# Side-chain changes in a minibinder against a DUF4276 family protein

Target, a DUF4276 family protein from Pseudomonadota (possibly one domain of it): MIRLGISVEGATEREFVTRVLAPVLAQNQVFASPIDMRGRVSLERIDKELSKLMAMFDHVTTFYDFYGFHKRPPGDVYALEDAINGLVPEDKRHRFTPYVQQYEFEALVLAVPGHA

Starting binder, 71 residues: MSKVSAEERKEVEELSLMIVDSLIEIIKTNPEYKENLSRYAKKILERYEPFFSSEKYEEKKKELKEVVESQ

Here is the predicted structure of the unmutated complex.
């Protein structure tokens, strides 16, 4: 029984986590909770919030949008994930997986299944 | 990652496999998510490779590759 926190940028990603990821994760005994950053995501905001998230969950991962990332440092998606990783103390990085998704506009449209 | 107890290392391996298994299942049943979720699964698998037994890592890497390459 593992509690997974998934930090997200907004409502579309929260719905994707809740409706698509979480049910299957639960079948594999991983209980995922989306944590909405409520506003634009930046390295500064992640840095301020990340320690609280990591105290609440056994593991924390992210699901942020590359092109919407506020004050995004230069580099590609891998460089951004590395920058986010650097915000976590080294002794805690084994409980953290930064993930930034690069195809936001097409993926977000396709990733919200016909929910009714 | 260098100062993780043996118990913590096993927990990380187990969690990583549970997440990757879940992502693979979602891709198989929802091919429209393949591109996004395959990179997610690959990120987790590669990030935690040092925590896996070699046999389990190679098994999951092969499984993910087959799912990504299937049509």
């Amino acid at each position: 029984m593992i509690r997974l926190g998934i930090s997200v940028e907004g409502a579309t990603e929260r719905e994707f986590v809740t409706r698509v990821l979480a049910p299957v994760l639960a079948q594999n005994q991983v209980f995922a909770s989306p944590i909405d950053m409520r506003g634009r995501v930046s390295l500064e905001r992640i840095d301020k919030e990340l320690s609280k998230l990591m105290a609440m969950f056994d593991h924390v991962t992210t699901f942020y949008d590359f092109y919407g990332f506020h004050k995004r440092p230069p580099g590609d998606v891998y460089a951004l994930e590395d920058a986010i990783n650097g915000l976590v103390p080294e002794d805690k990085r084994h409980r953290f997986t930064p993930y930034v998704q690069q195809y936001e506009f097409e993926a977000l449209v396709l990733a919200v299944p016909g929910h009714a | 990652m260098s100062k993780v107890s043996a118990e913590e290392r096993k927990e990380v391996e187990e969690l990583s496999l549970m997440i990757v298994d879940s992502l693979i299942e979602i891709i198989k049943t929802n091919p429209e998510y393949k591109e996004n979720l395959s990179r997610y699964a690959k990120k987790i698998l590669e990030r935690y490779e040092p925590f896996f037994s070699s046999e389990k890592y190679e098994e999951k890497k092969k499984e993910l590759k087959e799912v990504v390459e299937s049509q």

The binder meets the site with two helices. Helix 1 lies along a largely hydrophobic patch that includes the target's Ile2, Leu4, Val20, Leu21, Val24, Leu25 and Val30. Helix 2 runs from the target's Phe16 across a more polar surface, including Glu81, Asn85 and the loop from Arg93 to Val100.

All structures here are computed, and every verdict on binding comes from a calculated interface score rather than an experiment.

## Trial 1: lysine in place of Glu11

The variant is predicted to bind more tightly than the starting design, and Lys11 is kept. Neither side chain at this helix 1 position makes a lasting contact with the target, so contacts do not explain the gain.

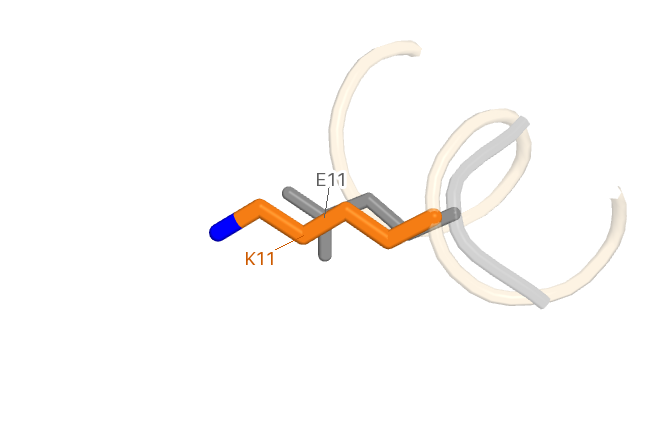
Lysine in place of Glu11, with no target residue near enough to draw; close-ups show old side chains in gray, new ones in orange and target residues in blue. In every panel, a dashed line is a polar contact in that particular model; a bond that most other predictions lack is treated as absent in the text.

## Trial 2: glutamine in place of Glu35 and Leu37, glutamate in place of Tyr48

By the score, this helix 2 variant is far inferior to the best design so far and is dropped. Tyr48 hydrogen-bonds to the target's His59, Thr97 and Phe96 backbone, whereas Glu48 holds no steady contact. Gln37 keeps the target's Phe16 but loses Leu21, and position 35 shifts from the target's Tyr103 to Glu104. Lost hydrogen bonds and lost hydrophobic packing could both contribute.

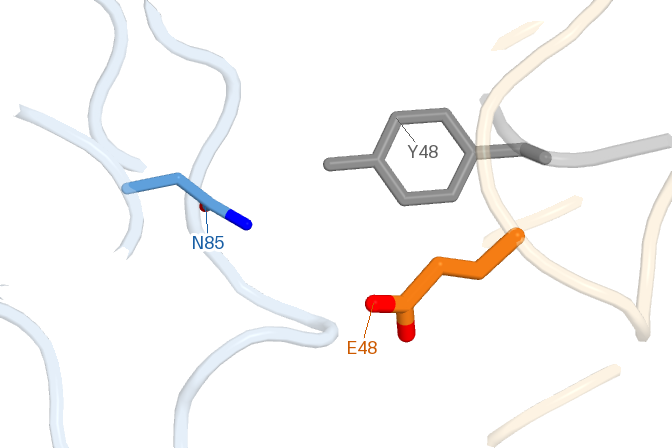
Glutamate in place of Tyr48 with target Asn85, the old binder overlaid on the new pose.

## Trial 3: lysine in place of Glu32, arginine in place of Lys43, tyrosine in place of Arg47

Tighter binding is predicted, and all three helix 2 changes carry forward. Lys43 forms a salt bridge with the target's Glu81; arginine, with its broader charged group, bridges both Glu81 and Asp82 and rests on Tyr78. Tyr47 gives up arginine's hydrogen bonds to the target's Asn85 and loop backbone, but bonds to Asp82 and lies against Asn85 and Pro98. Lys32 adds a contact with the target's Val112. Better pairing with the acidic patch is a plausible cause, though no change is tested alone.

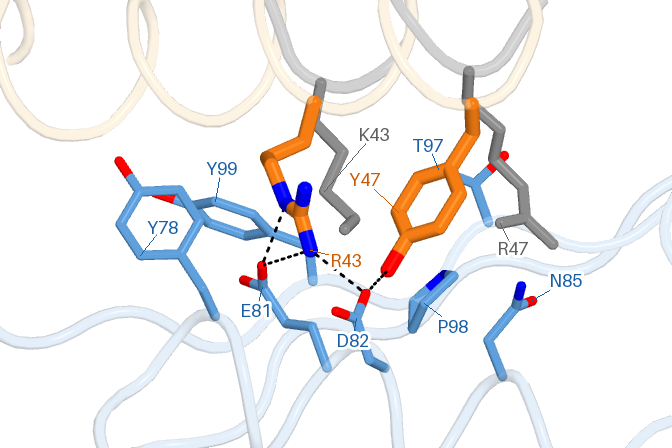
Tyrosine in place of Arg47 and arginine in place of Lys43, with target Tyr78, Glu81, Asp82, Asn85 and Pro98.

## Trial 4: asparagine in place of Met18

Predicted binding is about the same, so Met18 stays. This helix 1 position trades packing against the target's Val30 for a hydrogen bond to the backbone of Asn28, apparently an even exchange.

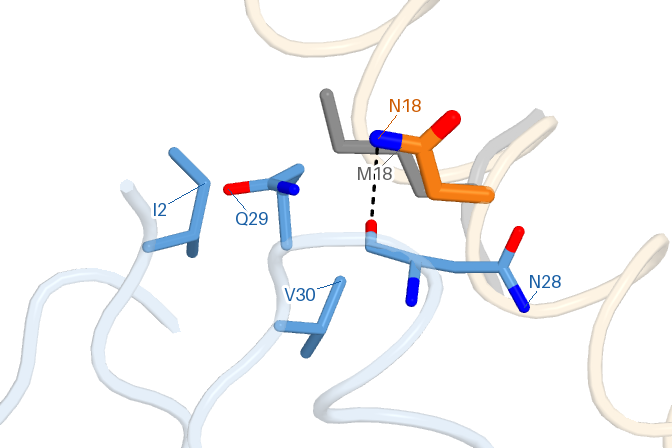
Asparagine in place of Met18, with target Ile2, Asn28, Gln29 and Val30.

## Trial 5: threonine in place of Val12

This variant is predicted to bind more weakly and is set aside. Both residues touch the target's His94 from helix 1. Threonine swaps a methyl for a hydroxyl without gaining a hydrogen bond to the target, which suggests that the spot prefers a nonpolar group.

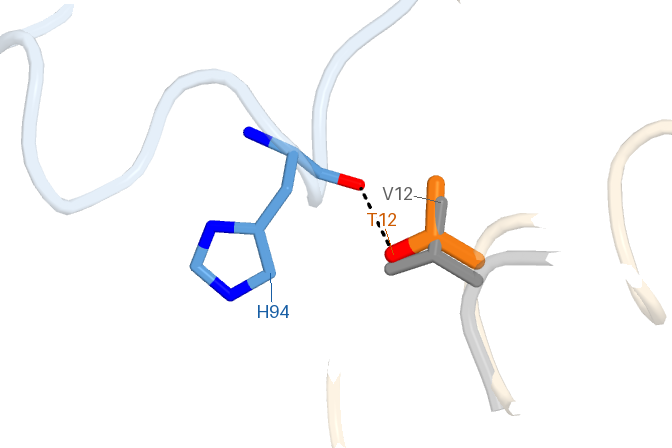
Threonine in place of Val12, with target His94.

## Trial 6: methionine in place of Leu23

The score is essentially unchanged, and Leu23 remains. From helix 1, leucine only grazes the target's Leu21, and methionine finds no steady partner. Helix 2 picks up contacts with the target's Thr62, Phe63 and Thr97, to no evident benefit.

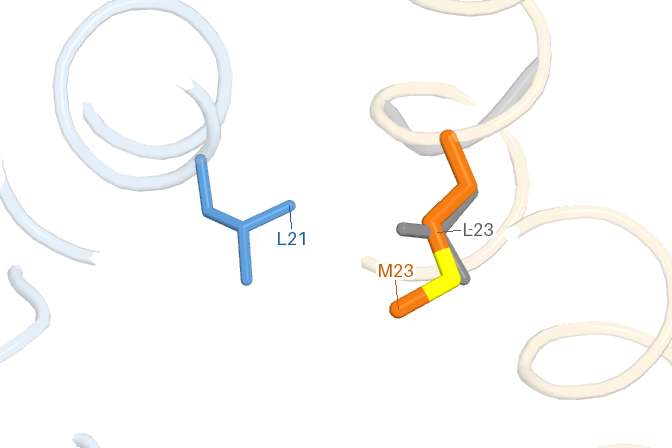
Methionine in place of Leu23, with target Leu21.

## Trial 7: leucine in place of Ile19, glycine in place of Ser22, lysine in place of Ile44

The prediction is much weaker binding, and none of the three is kept. Ser22 sits against the target's Val24 and Leu25 and hydrogen-bonds to Asn28; glycine hardly reaches them and may also loosen helix 1. Leu19 preserves the contact with the target's Leu25. On helix 2, Lys44 gains hydrogen bonds to the target's His59 and Thr97, where isoleucine only brushes Thr97, but burying a charge there could be costly.

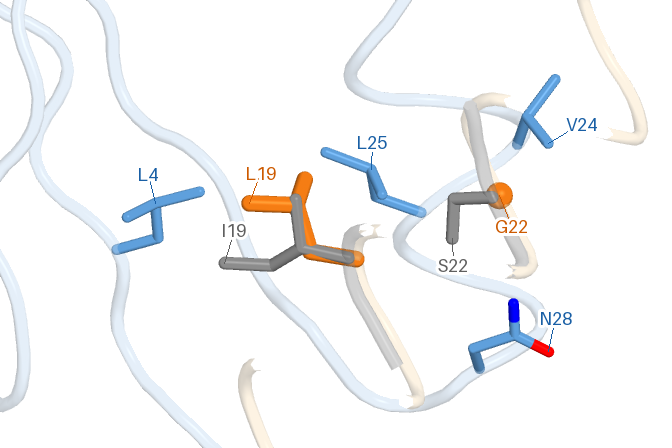
Glycine in place of Ser22 and leucine in place of Ile19, with target Leu4, Val24, Leu25 and Asn28.

## Trial 8: glutamine in place of Met1, methionine in place of Leu15, arginine in place of Leu37

Far inferior by the score, this variant is discarded. Its placement on the target is too uncertain for new contacts to be read. In the best design so far, Met1 makes no steady contact, Leu15 covers the target's Ile2, Val30 and His59, and Leu37 meets Phe16 and Leu21. A charged arginine facing that last hydrophobic pair is a reasonable but unproven suspect.

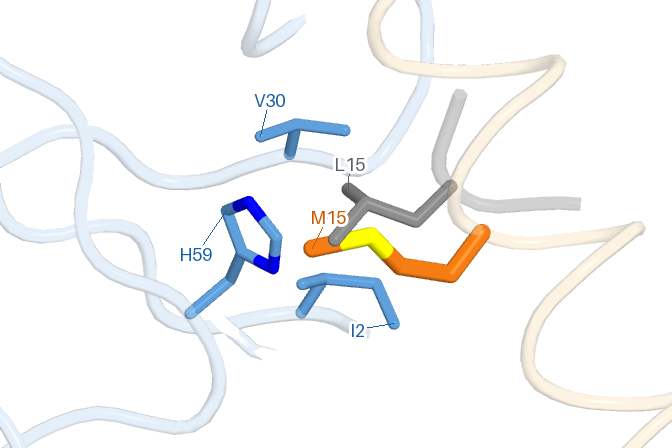
Methionine in place of Leu15 with target Ile2, Val30 and His59, the variant overlaid on the earlier design's pose.

## Trial 9: valine in place of Ile26, leucine in place of Pro31, tryptophan in place of Asn36

This combination is predicted to bind far more weakly and goes no further. Ile26 on helix 1 spans the target's Val20, Leu21 and Val24, while the shorter valine reaches only Val24. On helix 2, position 31 has no steady contact either way. Trp36 spreads over the target's Phe16, Phe63, Gln101, Tyr103 and Leu108 but loses asparagine's side-chain hydrogen bond to Tyr99. The binder's Leu37 also loses the target's Leu21, so the bulky ring may disturb neighboring packing.

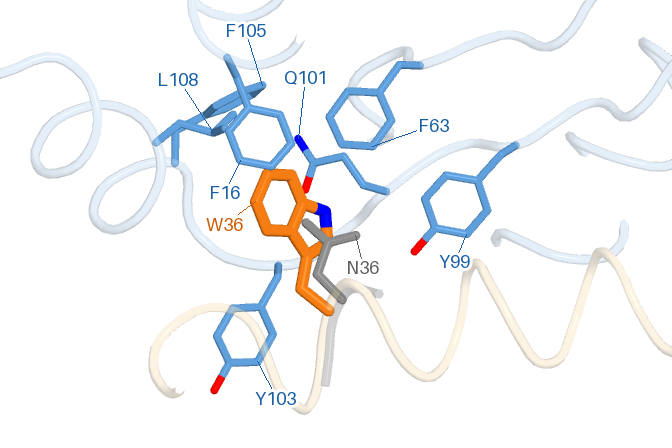
Tryptophan in place of Asn36, with target Phe16, Phe63, Tyr99, Gln101, Tyr103 and Leu108.

## Trial 10: alanine in place of Ser22

Weaker binding is predicted, so serine stays. Alanine still fits against the target's Val24 and Leu25 and touches Asn28, but cannot hydrogen-bond to it. The missing bond may account for the loss in this design.

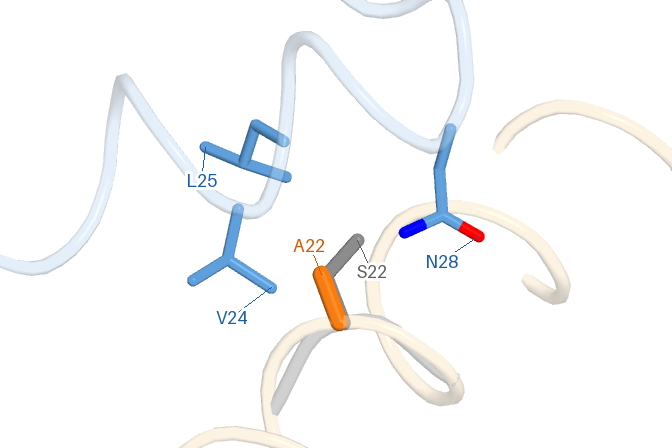
Alanine in place of Ser22, with target Val24, Leu25 and Asn28.

## Trial 11: glutamine in place of Glu25, arginine in place of Glu35, lysine in place of Tyr48

The variant is superior by the score and becomes the best design so far. Gln25 on helix 1 keeps the target's Val24 and adds a hydrogen bond to Gln27. Arg35 extends from the target's Tyr103 to Glu104, where a positive charge should be more welcome than a negative one.

Lys48 gives up tyrosine's contacts with the target's His59 and Thr97 but hydrogen-bonds to the backbone at Arg93, His94 and Phe96. Its ammonium group can donate to backbone carbonyls, which the glutamate of trial 2 cannot. The gain belongs to the three changes together.

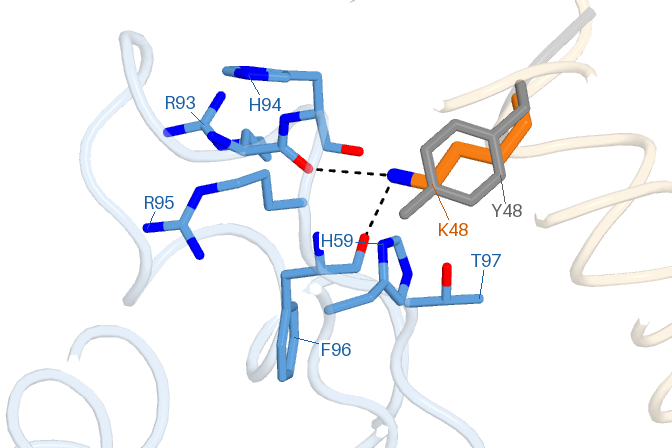
Lysine in place of Tyr48, with target His59 and the loop from Arg93 to Thr97.

## Trial 12: alanine in place of Ser22, glutamate in place of Asn30, tyrosine in place of Phe51

Predicted binding holds level, and the changes are not adopted. Ala22 again loses the hydrogen bond to the target's Asn28, this time with no net penalty. Position 30, in the loop between the helices, has no steady partner before or after. Tyr51 on helix 2 rests on the target's His94, as phenylalanine does.

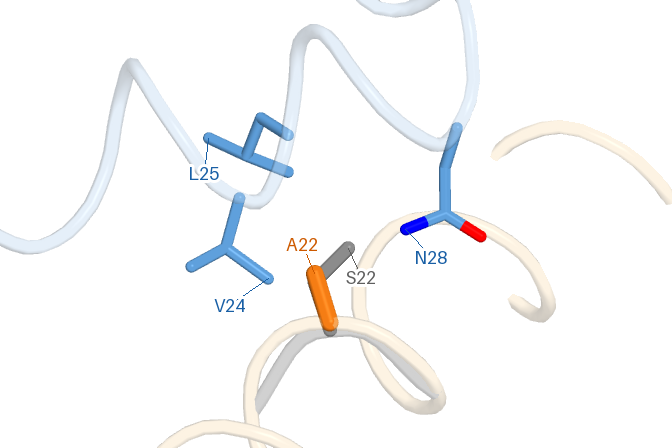
Alanine in place of Ser22, with target Val24, Leu25 and Asn28.

## Trial 13: valine in place of Tyr40

By the score this change is inferior, and Tyr40 is retained. Tyrosine reaches from helix 2 to the target's Phe63 and Tyr99 and hydrogen-bonds to Thr61. Valine keeps only Tyr99, and the binder's Ile19 and Ile44 lose contacts too. A short side chain probably leaves this space underfilled, despite new contacts near the start of helix 2.

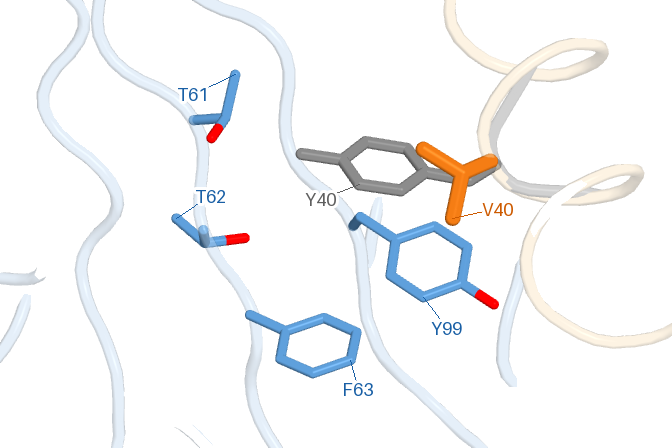
Valine in place of Tyr40, with target Thr61, Thr62, Phe63 and Tyr99.

## Trial 14: asparagine in place of Met18, alanine in place of Ser22, tyrosine in place of Phe51

The score barely moves, leaving the best design so far as it is. Asn18 again exchanges the target's Val30 for a hydrogen bond to the Asn28 backbone, and the binder's Ile19 shifts from the target's Leu4 to Val30. Ala22 keeps its packing without serine's hydrogen bond, and Tyr51 stays on the target's His94.

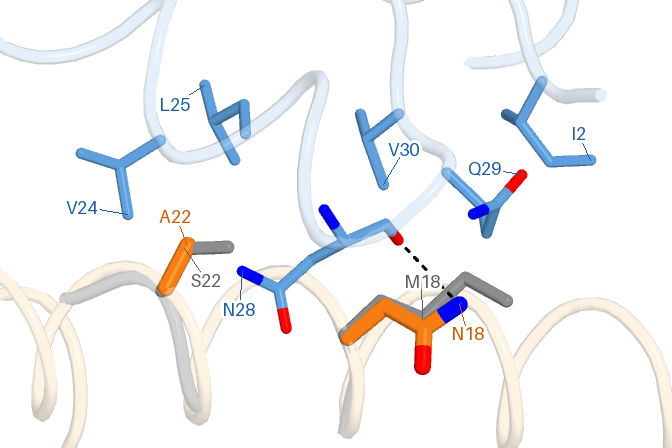
Alanine in place of Ser22 and asparagine in place of Met18, with target Val24, Leu25, Asn28 and Val30.

## Trial 15: alanine in place of Leu15 and Ser22, methionine in place of Leu23

Binding is predicted to be about equal, and nothing is carried forward. Ala15 keeps the target's His59 but loses Ile2 and Val30, while positions 22 and 23 behave much as in earlier substitutions. The binder's Met18 gains contacts with the target's Ile2, Asn28 and Gln29, perhaps making up for the missing leucine.

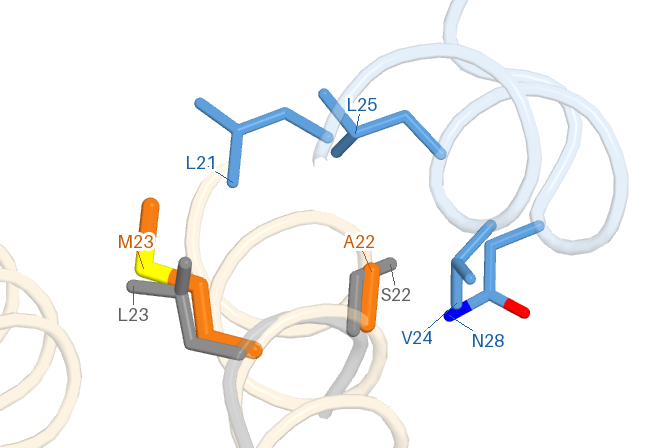
Alanine in place of Ser22 and methionine in place of Leu23, with target Leu21, Val24, Leu25 and Asn28.

## Trial 16: alanine in place of Ser22

On this background the change is neutral by the score, and Ser22 remains. Packing against the target's Val24 and Leu25 survives, while the hydrogen bond to Asn28 goes. The same bond is lost in trial 10, so its value seems to depend on the rest of the binder; the contacts do not show why.

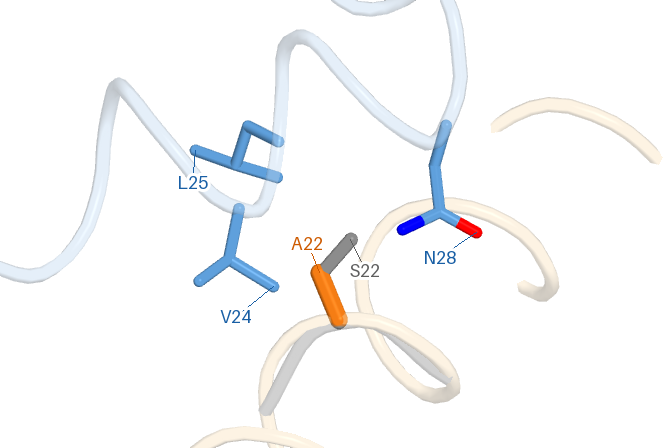
Alanine in place of Ser22, with target Val24, Leu25 and Asn28.

## Trial 17: phenylalanine in place of Arg43

The variant is predicted to bind more weakly and is not kept. The ring lies against the target's Glu81, Thr97, Pro98 and Tyr99, but the salt bridges to Glu81 and Asp82 disappear, as do the binder's Tyr47 hydrogen bonds to their backbone. Nonpolar contact appears to be a poor substitute for charge pairing here.

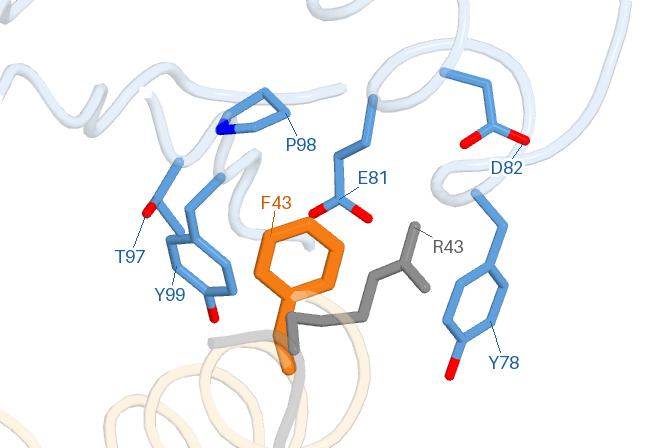
Phenylalanine in place of Arg43, with target Tyr78, Glu81, Asp82, Thr97, Pro98 and Tyr99.

## The final design

The best design overall comes from trial 11 and carries Lys11, Gln25, Lys32, Arg35, Arg43, Tyr47 and Lys48. It is predicted to bind far more tightly than the starting design, with a confidently modelled interface.

Final sequence: MSKVSAEERKKVEELSLMIVDSLIQIIKTNPKYKRNLSRYAKRILEYKEPFFSSEKYEEKKKELKEVVESQ

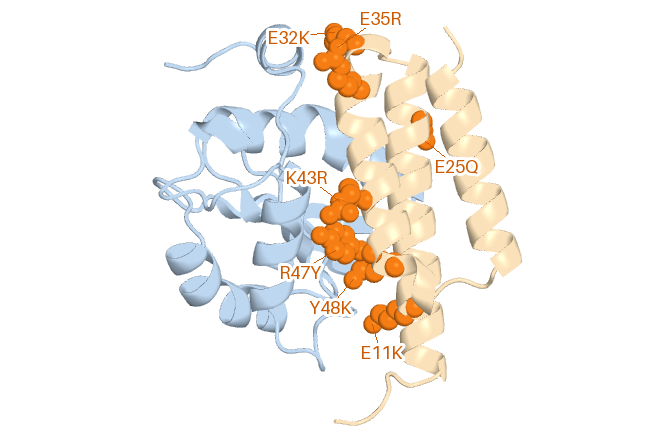
The whole final complex, with the target in pale blue, the binder in pale orange and side chains that differ from the start as orange spheres.

## What this target wants from a binder

On the polar side, the predictions favor positive charges and hydrogen-bond donors. The binder's Arg39 pairs with the target's Glu81, Arg43 with Glu81 and Asp82, and Tyr47 with Asp82, while Lys48 bonds to the loop backbone and Arg35 lies beside Glu104. Single changes support a positive charge at binder position 43, a long aromatic side chain such as tyrosine at 40, valine over threonine at 12, and lysine over glutamate at 11.

On the hydrophobic side, the predictions favor keeping the binder's Ile26 and Leu37 against the target's Phe16, Val20, Leu21 and Val24, though that evidence comes from combined changes. Binder positions 18, 23 and 51 tolerate the substitutions tried. At 22, serine is the safer choice, although alanine is tolerated in the later design.

The changes to avoid on their own are valine at 40, phenylalanine at 43 and threonine at 12. Polar or charged residues at 37, glutamate at 48, glycine at 22, lysine at 44, valine at 26 and tryptophan at 36 also deserve caution, as each appears only in combinations predicted to bind far more weakly.